# Tuning a nanobody against a DUF2314 domain

The target is a DUF2314 domain-containing protein from Reichenbachiellaceae, and the sequence used here may be just one domain of it. The site is mainly strands and their connecting loops, with hydrophobic side chains set among polar and acidic ones.

Target sequence: MPKFLRLYNMYSSDSTWTFYVKYGFENSETTEHMWVNLLQTEPSFLGILDNIPQVVTHVSYLDTIEFSSNAVEDFIVYHGDTLIMGDYLTVAHELLNN

Starting nanobody (VHH): EVQLVESGGGLVQPGGSLRLSCTASGMSDDKYTMGWYRQAPGNQRELAATINDDYRIYYADSVKGRFTISRDKNTVYLQMNSLKPEDTAVYYCHLYLLGGTRAHGQYWGQGTQVTVSS

Modelled complex:
């Protein structure tokens, strides 16, 4: 988390940098884990939902989502097409599910 | 290339109203979220309101009940009522569009000044 936030604070105004967080969206039965493009950390964490929900119905693709940093499960950071943060397995998994 | 053109800013007394508009062009897809951010001197830019391609809306708590966002295809509006001095800021139109690679396009307007002063 601290490295991710340092990169965000440094580069978030540069449109060639892209910041994703993985967040668990719960209904009464299950949790659906989806990626959110981070837009803001202050005064609260806001991002745009960049996955199409398959199970939960309370959020939709391209919604603005307010969330707690404590509930963030994973991170990906790109500069252009270059992976800056995130592991190889996580990125490969994302590509296979898209 | 995506371009955003804002208008509607100005000077208004406390309790007054202003209507901002922003027209987007050059998008490669019809699925994008538009919104308004604002930045007061010495502060970070903060989100005020967004509206997605399916017309689903988010408001920041600081503007909820006073500001109304609406959208007609590629044009977004922000009706600002009951304006307070703390609403004084440069207001930026924002567009989030999925890019052609893993990078996603965020696009910003030039900004329009809103000043609330007696």
């Amino acid at each position: 988390m601290p490295k991710f936030l340092r990169l965000y604070n440094m580069y978030s105004s540069d449109s060639t940098w892209t910041f994703y967080v993985k967040y668990g969206f719960e209904n009464s039965e299950t949790t659906e884990h989806m990626w959110v493009n981070l837009l803001q950390t202050e005064p609260s964490f806001l991002g745009i939902l960049d996955n199409i929900p398959q199970v939960v119905t309370h959020v939709s693709y391209l919604d603005t989502i307010e969330f707690s940093s404590n509930a963030v499960e994973d991170f990906i950071v790109y500069h252009g097409d270059t992976l800056i943060m995130g592991d190889y397995l996580t990125v490969a998994h994302e590509l296979l599910n898209n | 290339e995506v371009q955003l053109v804002e208008s509607g800013g100005g000077l208004v007394q406390p309790g007054g109203s202003l209507r901002l508009s922003c027209t987007a062009s050059g998008m490669s897809d019809d699925k994008y979220t538009m919104g308004w951010y604002r930045q007061a001197p010495g502060n970070q830019r903060e989100l005020a309101a967004t509206i997605n391609d399916d017309y689903r809306i988010y408001y920041a708590d600081s503007v909820k009940g006073r500001f109304t966002i609406s959208r007609d295809k590629n044009t977004v509006y922000l009706q600002m009522n009951s304006l307070k001095p703390e609403d004084t800021a440069v207001y930026y139109c924002h567009l989030y569009l999925l890019g052609g690679t893993r990078a996603h396009g965020q696009y910003w307007g030039q900004g329009t000044q809103v000043t609330v002063s007696s």

Numbering runs sequentially along each chain, not by an antibody scheme. All structures and binding effects are computed rather than measured, so they may be mistaken. Each mutant is compared with the baseline, the best design so far.

## 1. Binder Tyr32, CDR1

Predicted binding with p.Tyr32Thr holds. Tyrosine only grazes target Leu62, as does threonine, so the ring seems to add little directly. The starting design remains the baseline.

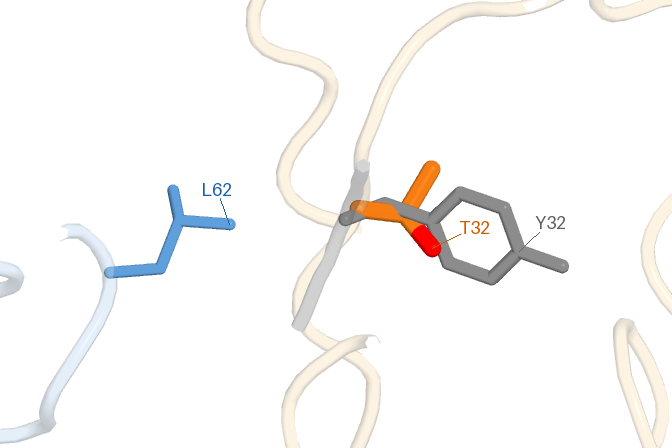
The p.Tyr32Thr swap beside target Leu62, with the old side chain gray, the new one orange and target residues blue. Throughout, dashed lines are the polar contacts of just the one model drawn; the text counts only contacts that most of the models share.

## 2. Binder Arg56, CDR2

As far as binding goes, p.Arg56Ser is predicted to be detrimental. Arginine lies against target Ser60 and Asp63 and forms a salt bridge with the latter. Serine has neither the reach nor the charge, which may be why the mutant cannot be placed reliably. Arginine stays.

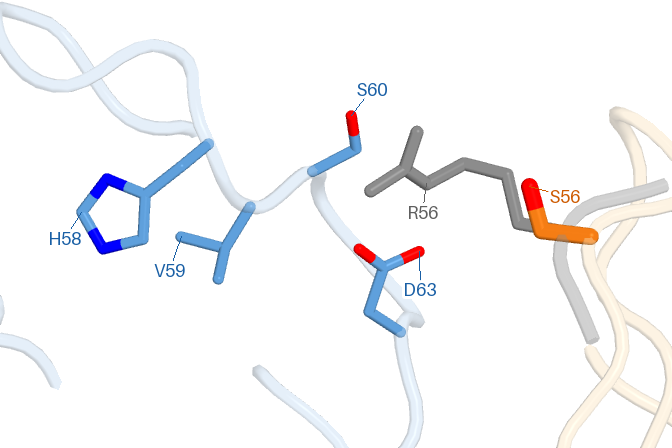
The p.Arg56Ser swap with target His58, Val59, Ser60 and Asp63.

## 3. Binder His104, CDR3

With p.His104Arg, modelled binding is essentially unaffected. Histidine packs against target Tyr20 and hydrogen-bonds to it and to Asp50. Arginine keeps the Tyr20 contacts, reaches target Thr18 and makes a salt bridge with Asp50. Binder Arg102 loses contacts with target Tyr20 and Leu95, perhaps offsetting the gain. The baseline stands.

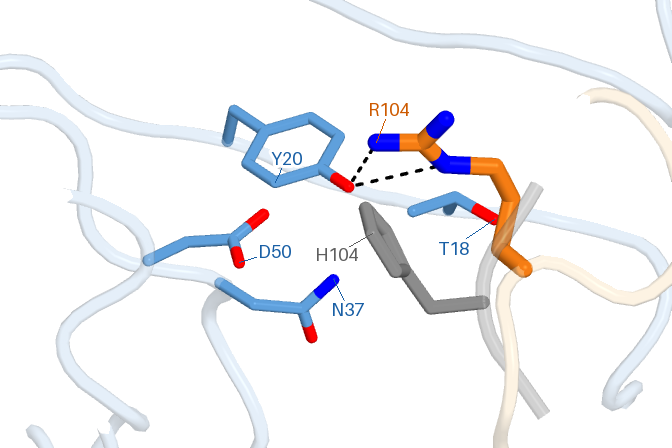
The p.His104Arg swap with target Thr18, Tyr20, Asn37 and Asp50.

## 4. Binder Thr101, CDR3

Binding with p.Thr101Ile is expected to stay level. Threonine touches and hydrogen-bonds to target Asp81. Isoleucine settles instead against target Tyr20, Trp35, Ile76, Val91 and Glu94, its backbone bonding to Asp50 and Tyr78. This largely hydrophobic setting suits it, yet the extra contacts bring no clear advantage, and the swap is dropped.

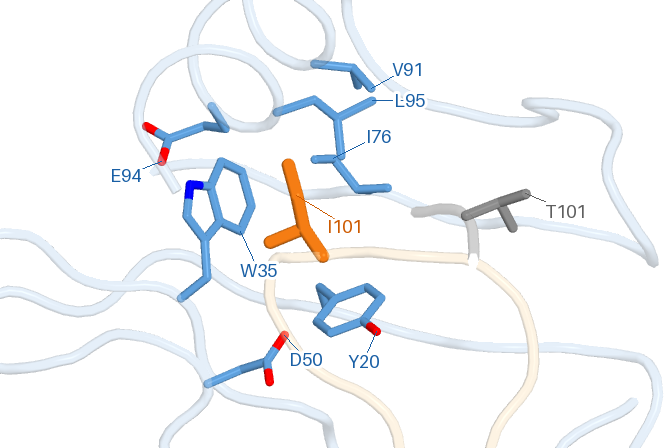
The p.Thr101Ile swap, with the old binder laid onto the new pose, among target Tyr20, Trp35, Asp50, Ile76, Val91, Glu94 and Leu95.

## 5. Binder Tyr58, CDR2

For target binding, p.Tyr58Trp is computed to be neutral. Both rings cover target Leu46 and Thr64, but tryptophan gives up the hydrogen bond to Glu66. Aromatic packing may therefore matter more here than the hydroxyl. Tyrosine is retained.

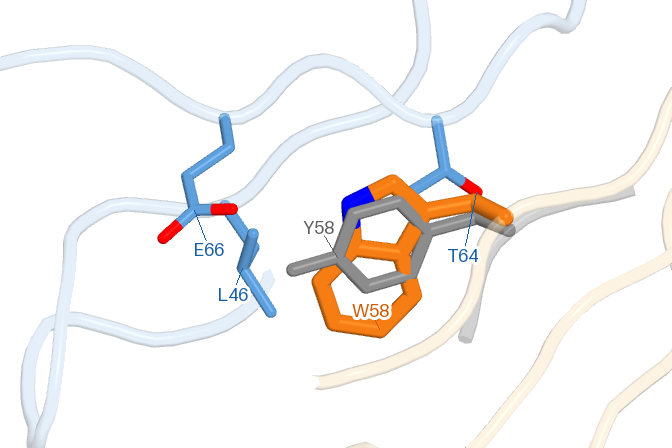
The p.Tyr58Trp swap with target Leu46, Thr64 and Glu66.

## 6. Binder Tyr96, CDR3

As for p.Tyr96Thr, predicted binding is little changed. Tyrosine spans target Asn37, Ile48 and Leu62 and hydrogen-bonds to Asn37, whereas threonine reaches only Ile48. Other binder residues may compensate: Leu98 meets Ile48, while Tyr37 and Asn52 bond to the target backbone. The swap is not kept.

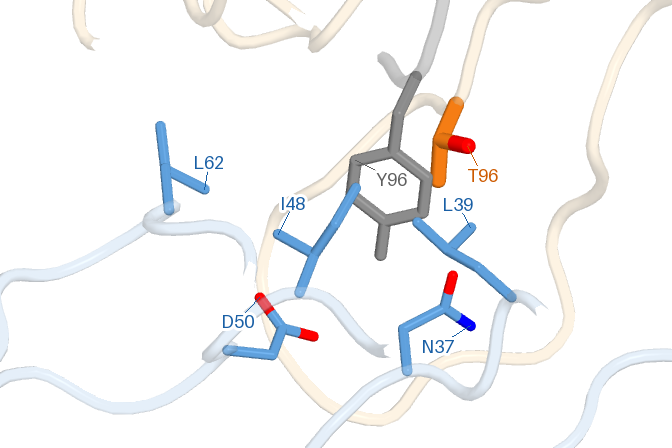
The p.Tyr96Thr swap with target Asn37, Leu39, Ile48, Asp50 and Leu62.

## 7. Binder Thr50, CDR2

Modelled binding with p.Thr50Lys worsens sharply. Threonine hydrogen-bonds to target Thr64, while the lysine mutant has no dependable docking arrangement. A long, charged side chain probably cannot fit where the two surfaces approach so closely. The baseline is unchanged.

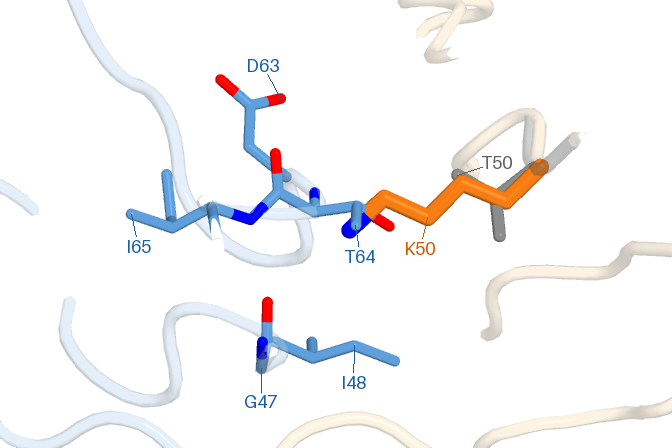
The p.Thr50Lys mutant laid onto the earlier pose, with target Gly47, Ile48, Asp63, Thr64 and Ile65.

## 8. Binder His104, CDR3

In binding terms, p.His104Ile is predicted to be neutral. Isoleucine cannot make histidine's hydrogen bonds to target Tyr20 and Asp50, and merely brushes Ser15. Since arginine also makes little difference, this position appears to contribute little. Histidine stays.

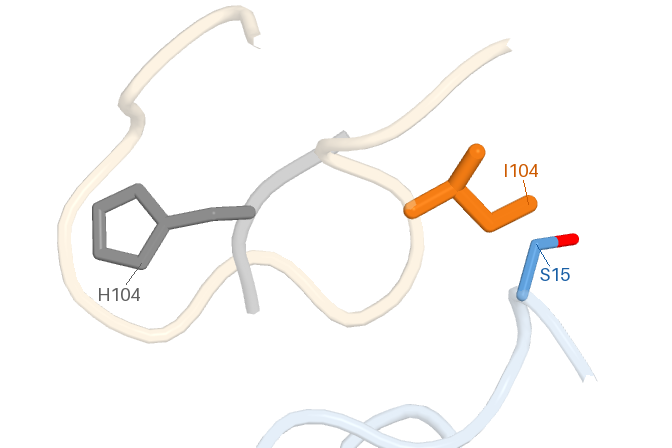
The p.His104Ile swap, with the old binder laid onto the new pose, near target Ser15.

## 9. Binder Asn52, CDR2

With p.Asn52Tyr, computed binding suffers badly. Asparagine rests on target Leu62 and hydrogen-bonds to Asp63. The tyrosine mutant yields no trustworthy complex, plausibly because its ring crowds a spot suited to a compact amide. The swap is discarded.

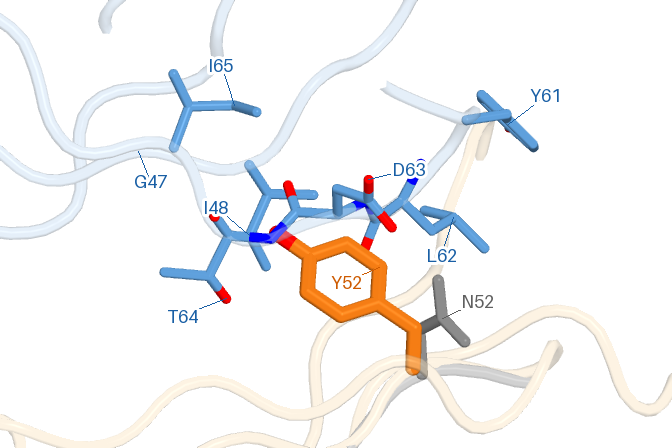
The p.Asn52Tyr mutant laid onto the earlier pose, with target Gly47, Ile48 and Tyr61 through Ile65.

## 10. Binder Arg56, CDR2

Binding with p.Arg56Tyr is predicted to worsen greatly. Tyrosine offers bulk but cannot replace the salt bridge to target Asp63, and the mutant's placement is again uncertain. Together with serine, this points to a need for arginine's charge and reach, so it stays.

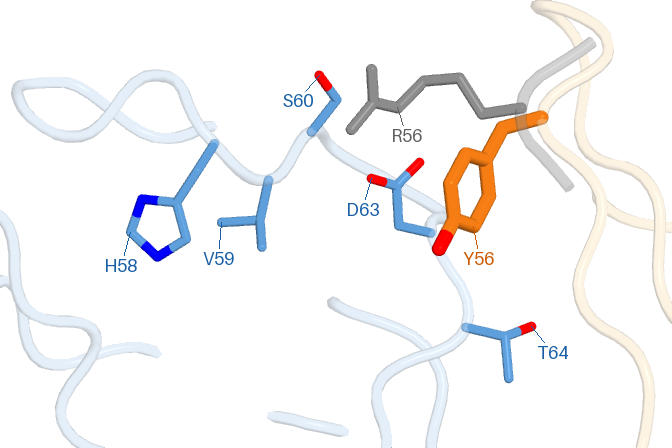
The p.Arg56Tyr swap with target His58, Val59, Ser60, Asp63 and Thr64.

## 11. Binder Thr50, CDR2

As far as binding goes, p.Thr50Ser is predicted to be strongly beneficial. Serine keeps the hydrogen bond to target Thr64 while shedding a methyl group. Binder Tyr37 now packs against target Leu39, binder Gln44 bonds to target Thr41, and binder Tyr58 leans on target Glu66. Binder Tyr96 switches its hydrogen bond from target Asn37 to Asp50.

The smaller residue may let the surfaces settle together, which would also fit the lysine result. This mutant becomes the baseline.

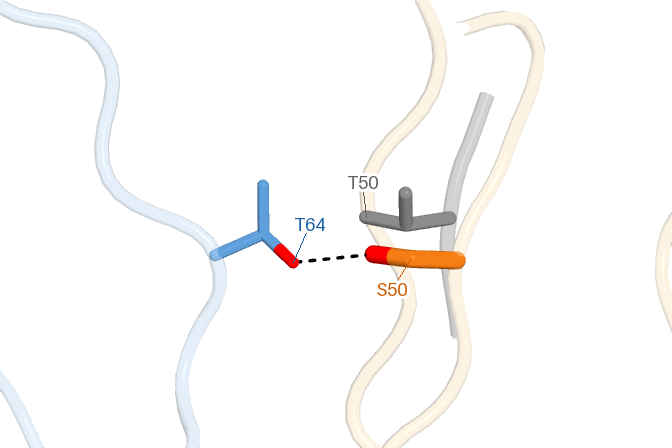
The p.Thr50Ser swap with target Thr64.

## 12. Binder Tyr96, CDR3

With p.Tyr96Phe, modelled binding suffers heavily. Removing the hydroxyl removes the bond to target Asp50, and the ring trades target Leu62 for Leu39 while keeping Asn37 and Ile48. The nanobody shifts, and its Tyr37 and Gln44 lose their new contacts. Threonine was tolerated on the earlier baseline, so the hydroxyl may matter specifically in this arrangement. Tyrosine is retained.

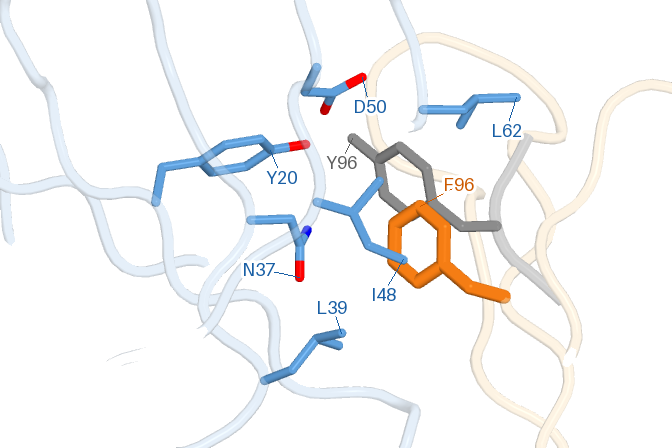
The p.Tyr96Phe swap with target Tyr20, Asn37, Leu39, Ile48, Asp50 and Leu62.

## 13. Binder Tyr32, CDR1

Predicted binding with p.Tyr32Val worsens. Valine, like tyrosine, only skims target Leu62. Farther off, binder Gly100 and Thr101 lose their baseline contacts with target Asp50, Tyr20 and Trp35. The effect may be indirect, as local contacts do not explain why valine costs something when threonine earlier did not. The swap is dropped.

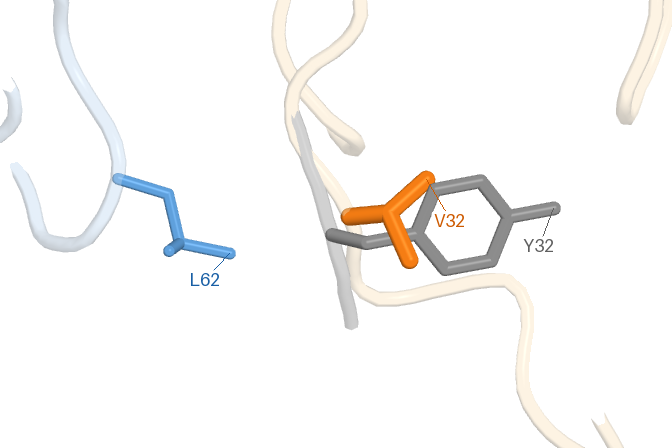
The p.Tyr32Val swap beside target Leu62.

## 14. Binder Thr33, CDR1

For target binding, p.Thr33Ile is computed to be very detrimental. Threonine packs against target Ile48 and hydrogen-bonds to the Leu62 backbone. Isoleucine touches both residues but cannot make that bond, and binder Tyr37, Asn52 and Tyr58 each lose packing. A small polar anchor seems preferable despite the hydrophobic neighbors, and threonine stays.

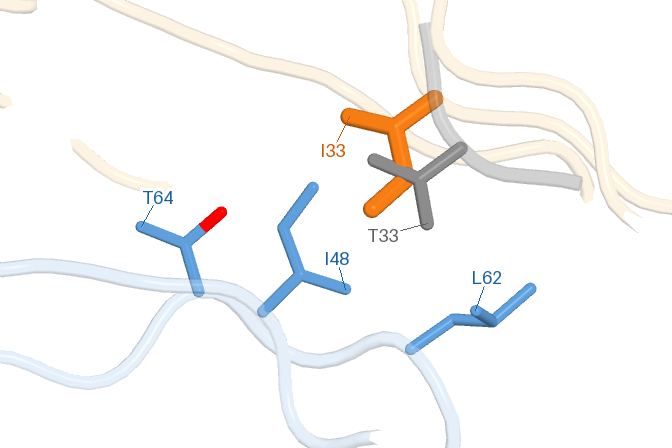
The p.Thr33Ile swap with target Ile48, Leu62 and Thr64.

## 15. Binder Gly100, CDR3

As for p.Gly100Pro, binding is expected to suffer. Glycine's backbone hydrogen-bonds to target Asp50, while proline makes no lasting contact, and binder Thr101 comes away from target Tyr20, Trp35 and Asp50. Proline lacks a backbone NH and restricts the chain, so it may distort the loop. The baseline stands.

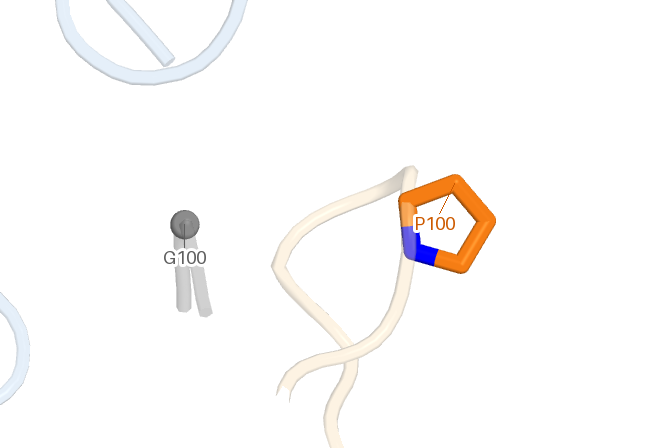
The p.Gly100Pro swap, with the old binder laid onto the new pose and no target residue close enough to draw.

## 16. Binder Gln106, CDR3

Modelled binding with p.Gln106Asn improves. Glutamine only brushes target Trp17, Thr18, Asn37 and Leu39, whereas asparagine hydrogen-bonds to Asn37. The shorter side chain apparently positions its amide better. The gain comes despite binder His94, Gly100 and Thr101 losing contacts, suggesting that these are dispensable. This mutant becomes the baseline, with Ser50 carried along.

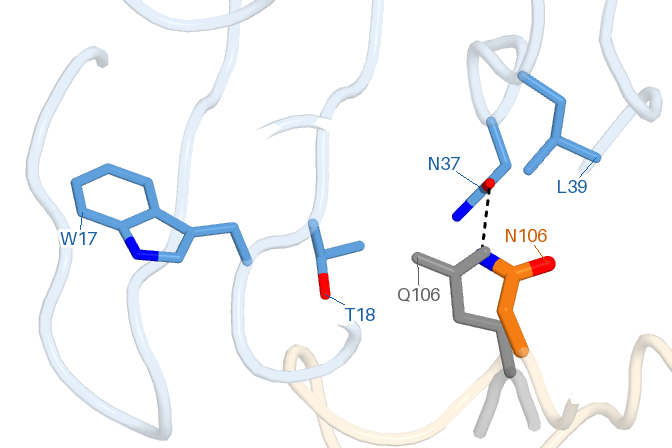
The p.Gln106Asn swap with target Trp17, Thr18, Asn37 and Leu39.

## 17. Binder Thr101, CDR3

In binding terms, p.Thr101Tyr is predicted to be neutral. Threonine has no persistent target contact in this baseline, and tyrosine finds none either. As with isoleucine, a larger side chain brings no clear benefit, and the swap is not kept.

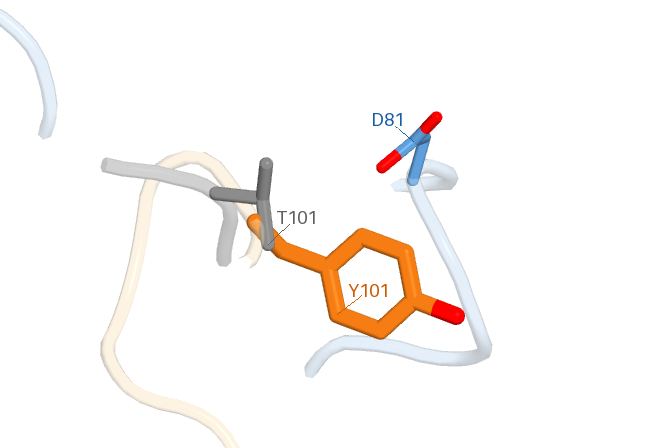
The p.Thr101Tyr swap with target Asp81.

## What the target wants from a binder

The best design is p.Thr50Ser/p.Gln106Asn, with a confidently modelled interface and far better predicted binding than the start.

Final nanobody: EVQLVESGGGLVQPGGSLRLSCTASGMSDDKYTMGWYRQAPGNQRELAASINDDYRIYYADSVKGRFTISRDKNTVYLQMNSLKPEDTAVYYCHLYLLGGTRAHGNYWGQGTQVTVSS

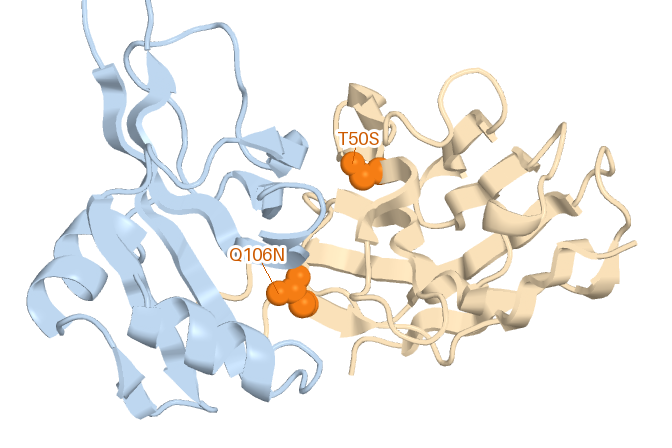
The final complex, with the target pale blue, the binder pale orange and the side chains that differ from the start as orange spheres.

The predictions favor a close, polar fit along target Leu62, Asp63 and Thr64. On the binder, that means threonine at 33 to bond to the Leu62 backbone, serine at 50 for Thr64, a compact amide at 52 for Asp63, and arginine at 56 to pair with the same aspartate. Beside them, an aromatic residue at 58 covers target Leu46 and Thr64.

In CDR3, the models favor tyrosine at 96, packing against target Ile48 and Leu62 and bonding to Asp50, and asparagine at 106 for target Asn37. Framework residues Tyr37, Gln44 and Leu47 extend the interface across target Leu39 to Leu46, although no mutant tests them directly. Binder positions 101 and 104 tolerate the swaps tried but gain nothing.

The predictions argue against bulk at binder positions 50 and 52, losing the charge at 56, and removing the hydroxyl at 33 or, with Ser50 present, at 96. They also disfavor valine at 32 and proline at 100. Both predicted gains come from shortening a side chain by one carbon while keeping its polar group.